# Side-chain recognition between a minibinder and Sle1_048

The target is the Sle1_048 protein from Streptomyces.

Target sequence: MAITTLAPADYSPAPIADPVTYKEAALLFMETGYPEFQSNLKTVVRKLTRWGTQDGLRTERRGGVDHVSFSDLLEAHARRHPSPGRP

Starting binder sequence: SSKENWEIVKKYFERLIEEDVEEAIYKAQLIFPNAPPVFAKMMLEYREILKSDKNLSKKEALKKVLESEKVREAFENLPEERQEIILKKIASQ

In silico complex, binder last:
Amino acid sequence: MAITTLAPADYSPAPIADPVTYKEAALLFMETGYPEFQSNLKTVVRKLTRWGTQDGLRTERRGGVDHVSFSDLLEAHARRHPSPGRP
Amino acid sequence: SSKENWEIVKKYFERLIEEDVEEAIYKAQLIFPNAPPVFAKMMLEYREILKSDKNLSKKEALKKVLESEKVREAFENLPEERQEIILKKIASQ
């Protein structure tokens, strides 16, 4: 076991991993081939933003625009579609 | 080992990308729900590669994603259980 000690006095929140705007995330989801994202950009942005609000995802404001973790959005998607089977 | 596991995943997707890029993307969404950090790294790398070389085809860009150290490290840092689930899904293809 490589983990032996936790003695940090400073538990500052970690930076958001893989930060994206909701627009950037929407474009990425549209490229993944997931059927529910084969619509227009505005519709996908609204869907992802709603997930972020519903799931209370952390955001960081950069340059006046909120950024969210792309991996958090992927987990939010997985919670709603745990097994995207293919016929 | 994690390095051996990654090589299996990489070769599987290299083959799919050569045969049918759209099928490769589809199969990724079936396999990587167990590894969101890996999929995030793959898609972010894909975006950066296309930004840096606008002349690359989708196929060429996806092949470069599979060579990314960031993507490999994300996979190797997965719990072994998650790696095994991914390998089993690939084997069942």

All structures and binding effects described here are computed predictions rather than measurements.

## A to I at position 40 and L to H at position 44

Once these edits are in place, the binder is predicted to hold the target more loosely. In the starting design, A40 in the binder's helix 3 rests against target F70 and S71, and binder L44 against target D18. The candidate has no reliable pose, and neither edit can be blamed alone. The starting design remains the incumbent.

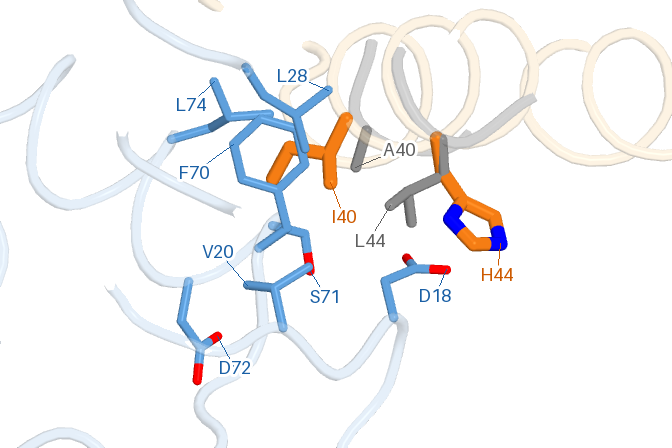
A to I at position 40 and L to H at position 44 are laid onto the earlier pose, with old side chains gray, new ones orange and target residues, including D18, F70 and S71, blue. Here and below, any dashes link polar atoms that lie close in one sampled model; the text follows the consensus of the predictions, so the two can differ.

## A to F at position 40 and L to H at position 44

Given this pair, binding is expected to diminish. An aromatic ring may crowd target F70 and S71, but the binder's placement is uncertain, and the accompanying histidine again confounds the reading.

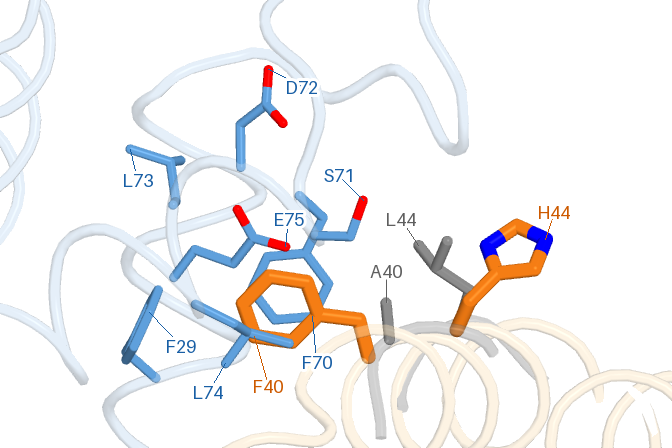
A to F at position 40 and L to H at position 44 are laid onto the earlier pose, near target F70, S71 and L74.

## M to F at position 43

In essence, this edit pushes predicted binding downward. Binder M43, in helix 3, lies against target L28 and F70. Phenylalanine is also hydrophobic, yet yields no dependable pose, suggesting that the patch accommodates a flexible chain better than a rigid ring.

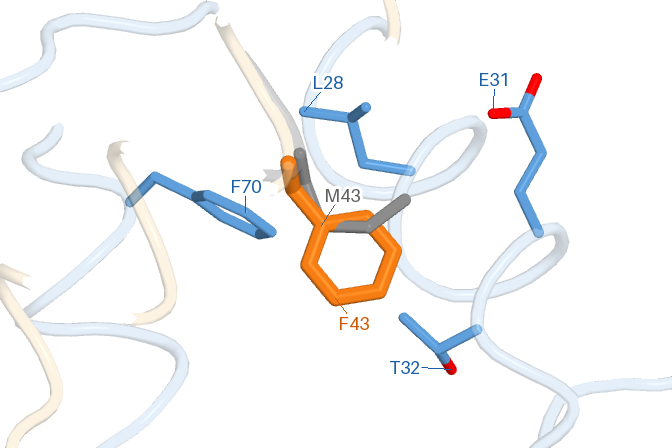
M to F at position 43 is shown with target L28 and F70.

## L to F at position 30

The predicted verdict on this edit is neutral. Binder L30, in helix 2, only grazes target R86, and phenylalanine finds no lasting partner, so its larger surface apparently goes unused. Binder R47 gains packing against target L28, but the incumbent stays.

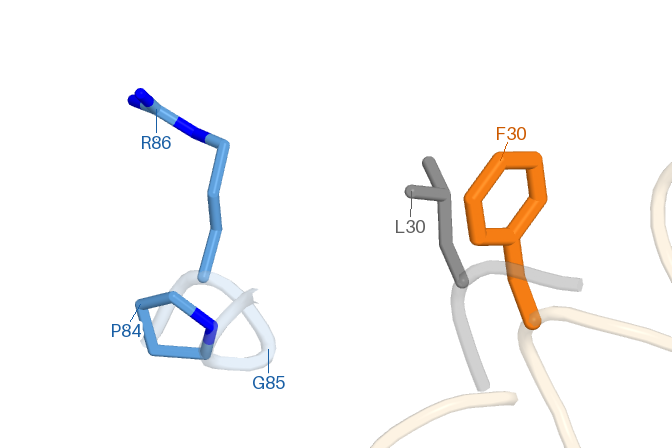
L to F at position 30 is shown with target P84, G85 and R86.

## P to I at position 33

Once this edit is made, the modelled binder holds the target more tightly. P33, in a binder loop, has no stable contact, whereas isoleucine reaches target A78 and P84. Covering these small nonpolar side chains plausibly explains the gain, although removing proline may also free the loop. This candidate becomes the incumbent.

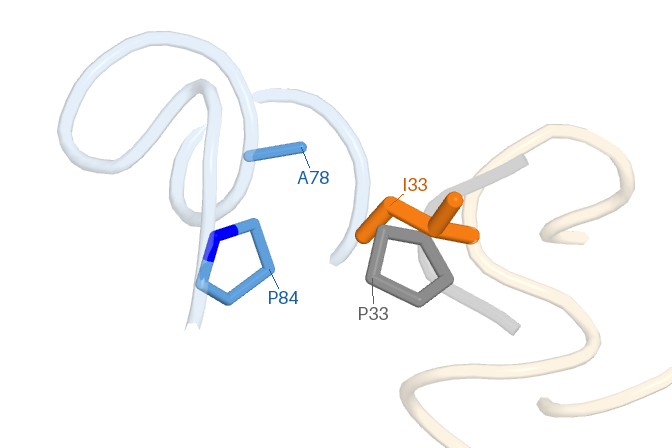
P to I at position 33 is shown with target A78 and P84.

## Y to L at position 46

Given leucine here, the expectation is weaker binding. Y46, in the binder's helix 3, merely brushes target E31, and leucine makes no persistent contact. So marginal a contact does not readily explain the loss.

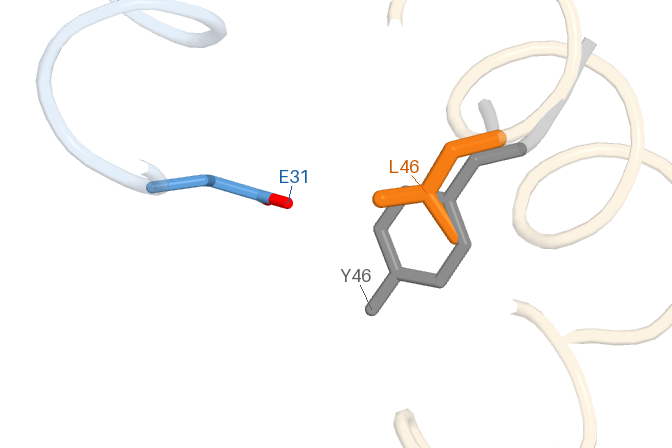
Y to L at position 46 is shown with target E31.

## L to K at position 44

This edit drives predicted binding sharply downward. Binder L44 lies against target D18, and although lysine could in principle pair with that acid, no reliable pose emerges. Leucine's nonpolar packing probably matters more than a complementary charge.

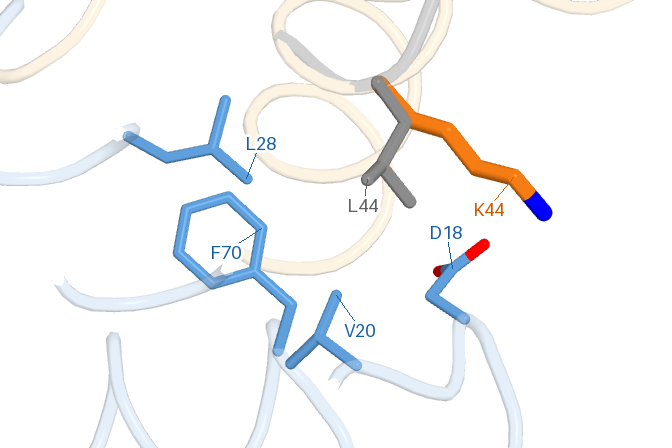
L to K at position 44 is laid onto the earlier pose, near target D18, V20, L28 and F70.

## A to R at position 40

The computed verdict on arginine is a large loss. The binder's alanine fits a single methyl group against target F70 and S71. The candidate cannot be placed with confidence, and the likely cause is too little room for a long, charged chain.

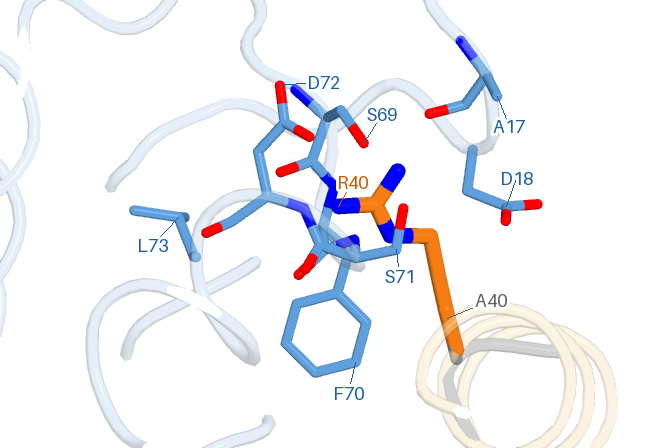
A to R at position 40 is laid onto the earlier pose, near target D18, F70 and S71.

## R to I at position 47

With this edit in place, the binder is predicted to bind more loosely. Binder R47, in helix 3, leans on target L27 and L28 in the incumbent and forms a salt bridge with target E24 in the starting design. Isoleucine, whose pose is unresolved, presumably lacks the reach and charge for these roles.

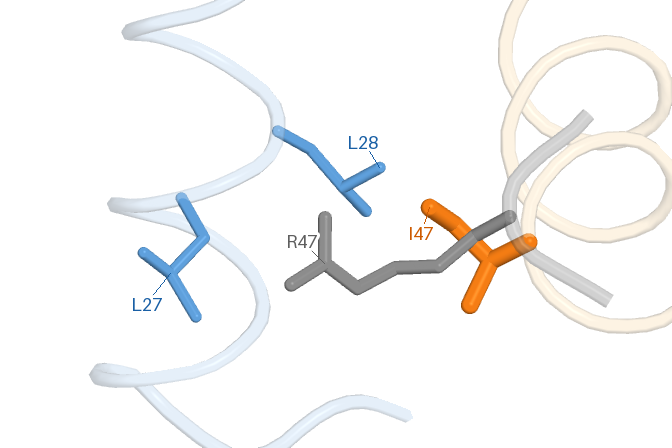
R to I at position 47 is shown with target L27 and L28.

## L to E at position 30 and K to R at position 89

Given both edits, binding is expected to improve. In the incumbent, binder L30 sits against target P84, while glutamate only skims target Y34 and P84. Position 89, in the binder's helix 6, makes no sustained contact with either side chain. The contacts do not explain the gain, and neither edit is tested alone. Both pass into the new incumbent.

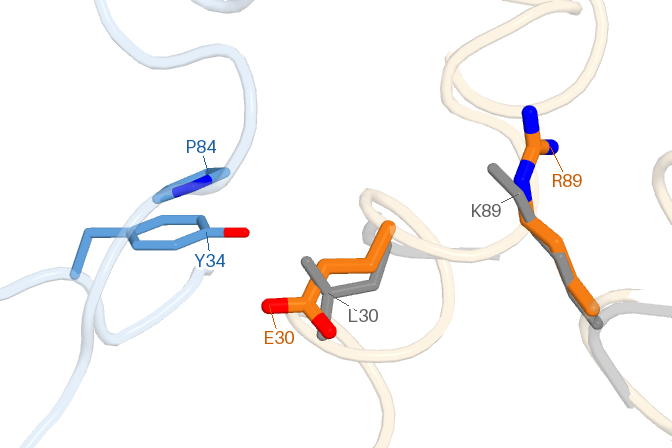
L to E at position 30 and K to R at position 89 are shown with target Y34 and P84.

## K to Q at position 41

In effect, this edit leaves predicted binding about where it is. The salt bridge from K41, in the binder's helix 3, to target D18 disappears, as does the packing of binder P37 and A40 against target S71. The ion pair may be worth little because water competes for both charges. The incumbent keeps lysine.

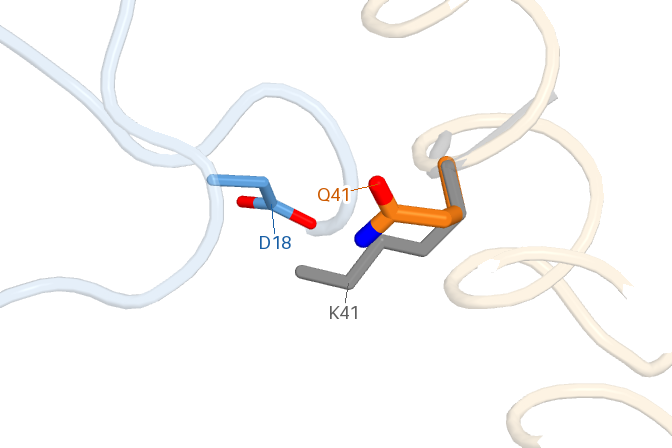
K to Q at position 41 is shown with target D18.

## Y to E at position 26

The predicted verdict here is a heavy loss. Binder Y26, in helix 2, lies against target Y34 and R86 and hydrogen-bonds to the latter. Glutamate contacts only target G33, and binder E23 loses its salt bridge to target R86. A negative charge apparently cannot replace the ring's broad surface, even near an arginine.

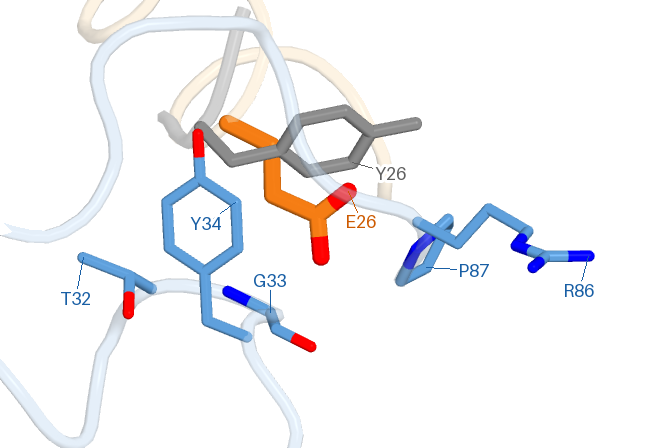
Y to E at position 26 is shown with target G33, Y34 and R86.

## M to I at position 43

Once isoleucine is introduced, the modelled binder holds the target far more loosely. Methionine's fit against target L28 and F70 gives way to an uncertain pose. Together with the phenylalanine candidate, this suggests that the site needs an unbranched, adaptable shape as well as hydrophobicity.

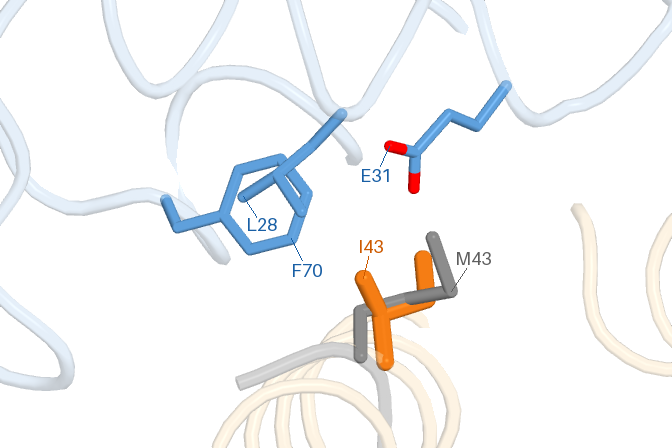
M to I at position 43 is shown with target L28, E31 and F70.

## A to E at position 40

Given glutamate here, expected binding is greatly diminished. In the incumbent, binder A40 nestles among target D18, F70 and S71. The candidate has no trustworthy pose, but crowding is again plausible, perhaps compounded by repulsion from target D18.

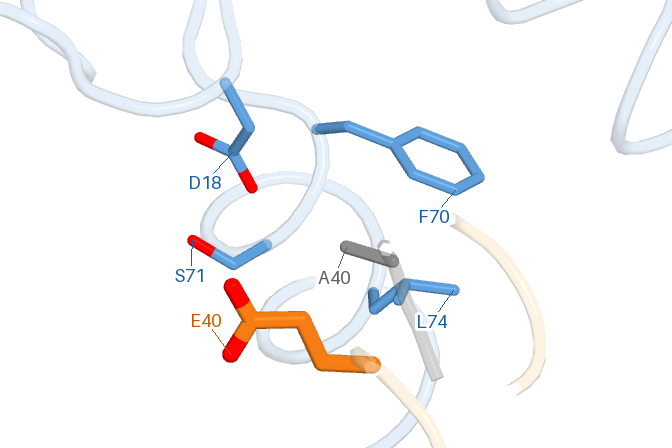
A to E at position 40 is shown with target D18, F70 and S71.

## E to D at position 23 and F to L at position 39

Together, these edits move predicted binding downward. E23, in the binder's helix 2, forms a salt bridge with target R86 that the shorter aspartate lacks. In helix 3, leucine preserves the contact of binder F39 with target L74.

Other contacts rearrange: binder Q29, for example, loses its hydrogen bond to target H77 and gains packing on target T32, while binder I25 leaves target E31. The loss cannot be apportioned between the edits.

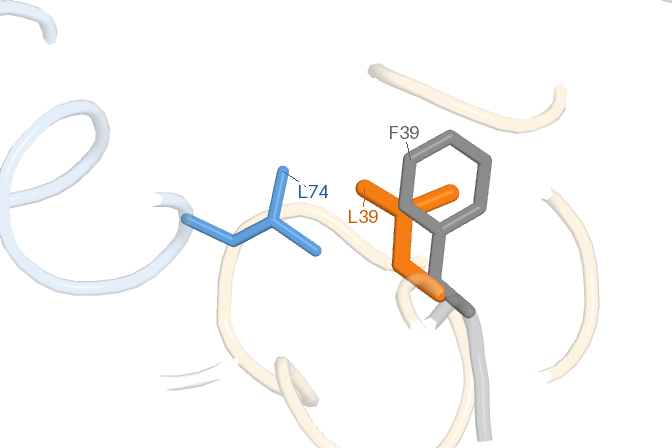
F to L at position 39 is shown with target L74.

## A to N at position 40

The computed verdict on asparagine is a large loss. The binder shifts, and position 40 leaves target D18, F70 and S71 to meet target L74 and hydrogen-bond to target E75. Some packing forms elsewhere, but binder E23 and Y26 lose their salt bridge and packing with target R86, and binder I33 trades target A78 for P84. Even a modest enlargement seems to displace the binder.

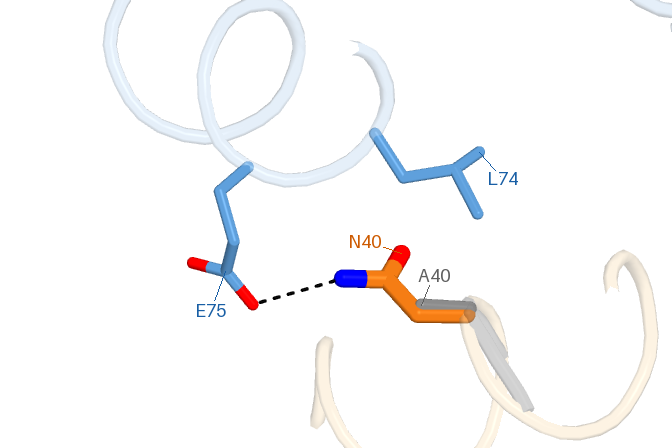
A to N at position 40 is shown with target L74 and E75, the old binder laid onto the new pose.

## Q to R at position 29

Once this edit is made, the binder is predicted to hold the target far more tightly. Binder Q29, in helix 2, rests on target Y34 and hydrogen-bonds to target H77. Arginine keeps both interactions, and adds packing against target L74 and a hydrogen bond to its backbone, although binder P37 loses touch with target S71. Its longer chain and hydrogen-donating guanidinium group probably let it span these partners. This candidate becomes the incumbent.

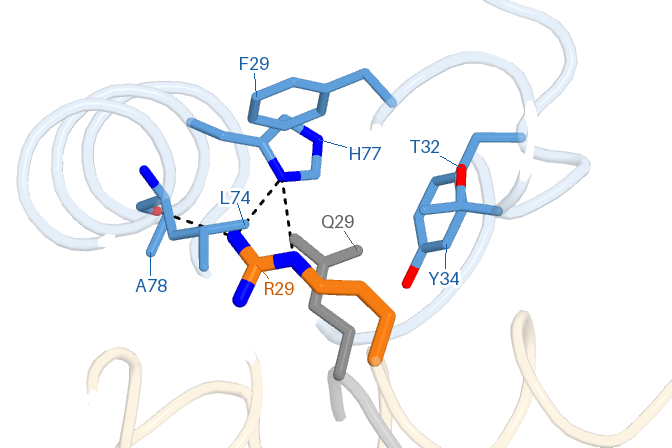
Q to R at position 29 is shown with target Y34, L74 and H77.

## The resulting design

The best design carries Q to R at position 29, L to E at position 30, P to I at position 33 and K to R at position 89. It is predicted to bind far better than the start, with a confidently modelled interface.

Final binder sequence: SSKENWEIVKKYFERLIEEDVEEAIYKAREIFINAPPVFAKMMLEYREILKSDKNLSKKEALKKVLESEKVREAFENLPEERQEIILKRIASQ

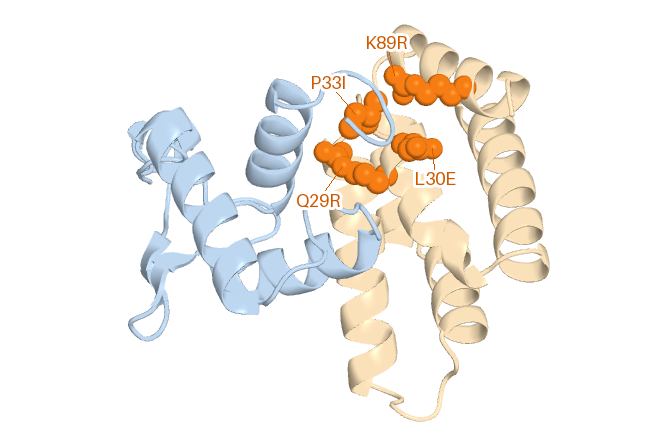
The final complex shows the target in pale blue and the binder in pale orange, with side chains that differ from the start as orange spheres.

## What the target asks of a binder

Along binder helix 3, the predictions favor closely fitted nonpolar side chains: a small alanine at 40, a flexible methionine at 43 and a leucine at 44, all against target F70. Binder P36 and F39 cover target L74, and a long, positive R47 reaches target E24. The charge at binder position 41 appears dispensable.

Along helix 2 and the following loop, they favor an aromatic Y26 against target T32, G33, Y34 and R86, an arginine at 29 bonding to target H77 and the L74 backbone, and a hydrophobic I33 against target A78 and P84. Binder E30 and R89 are supported only as a pair.

The predictions argue against enlarging position 40, placing a ring or branch at 43, putting lysine at 44, or trading Y26 for glutamate. They also disfavor shorter aliphatic replacements for Y46 and R47, and the combination of aspartate at 23 with leucine at 39.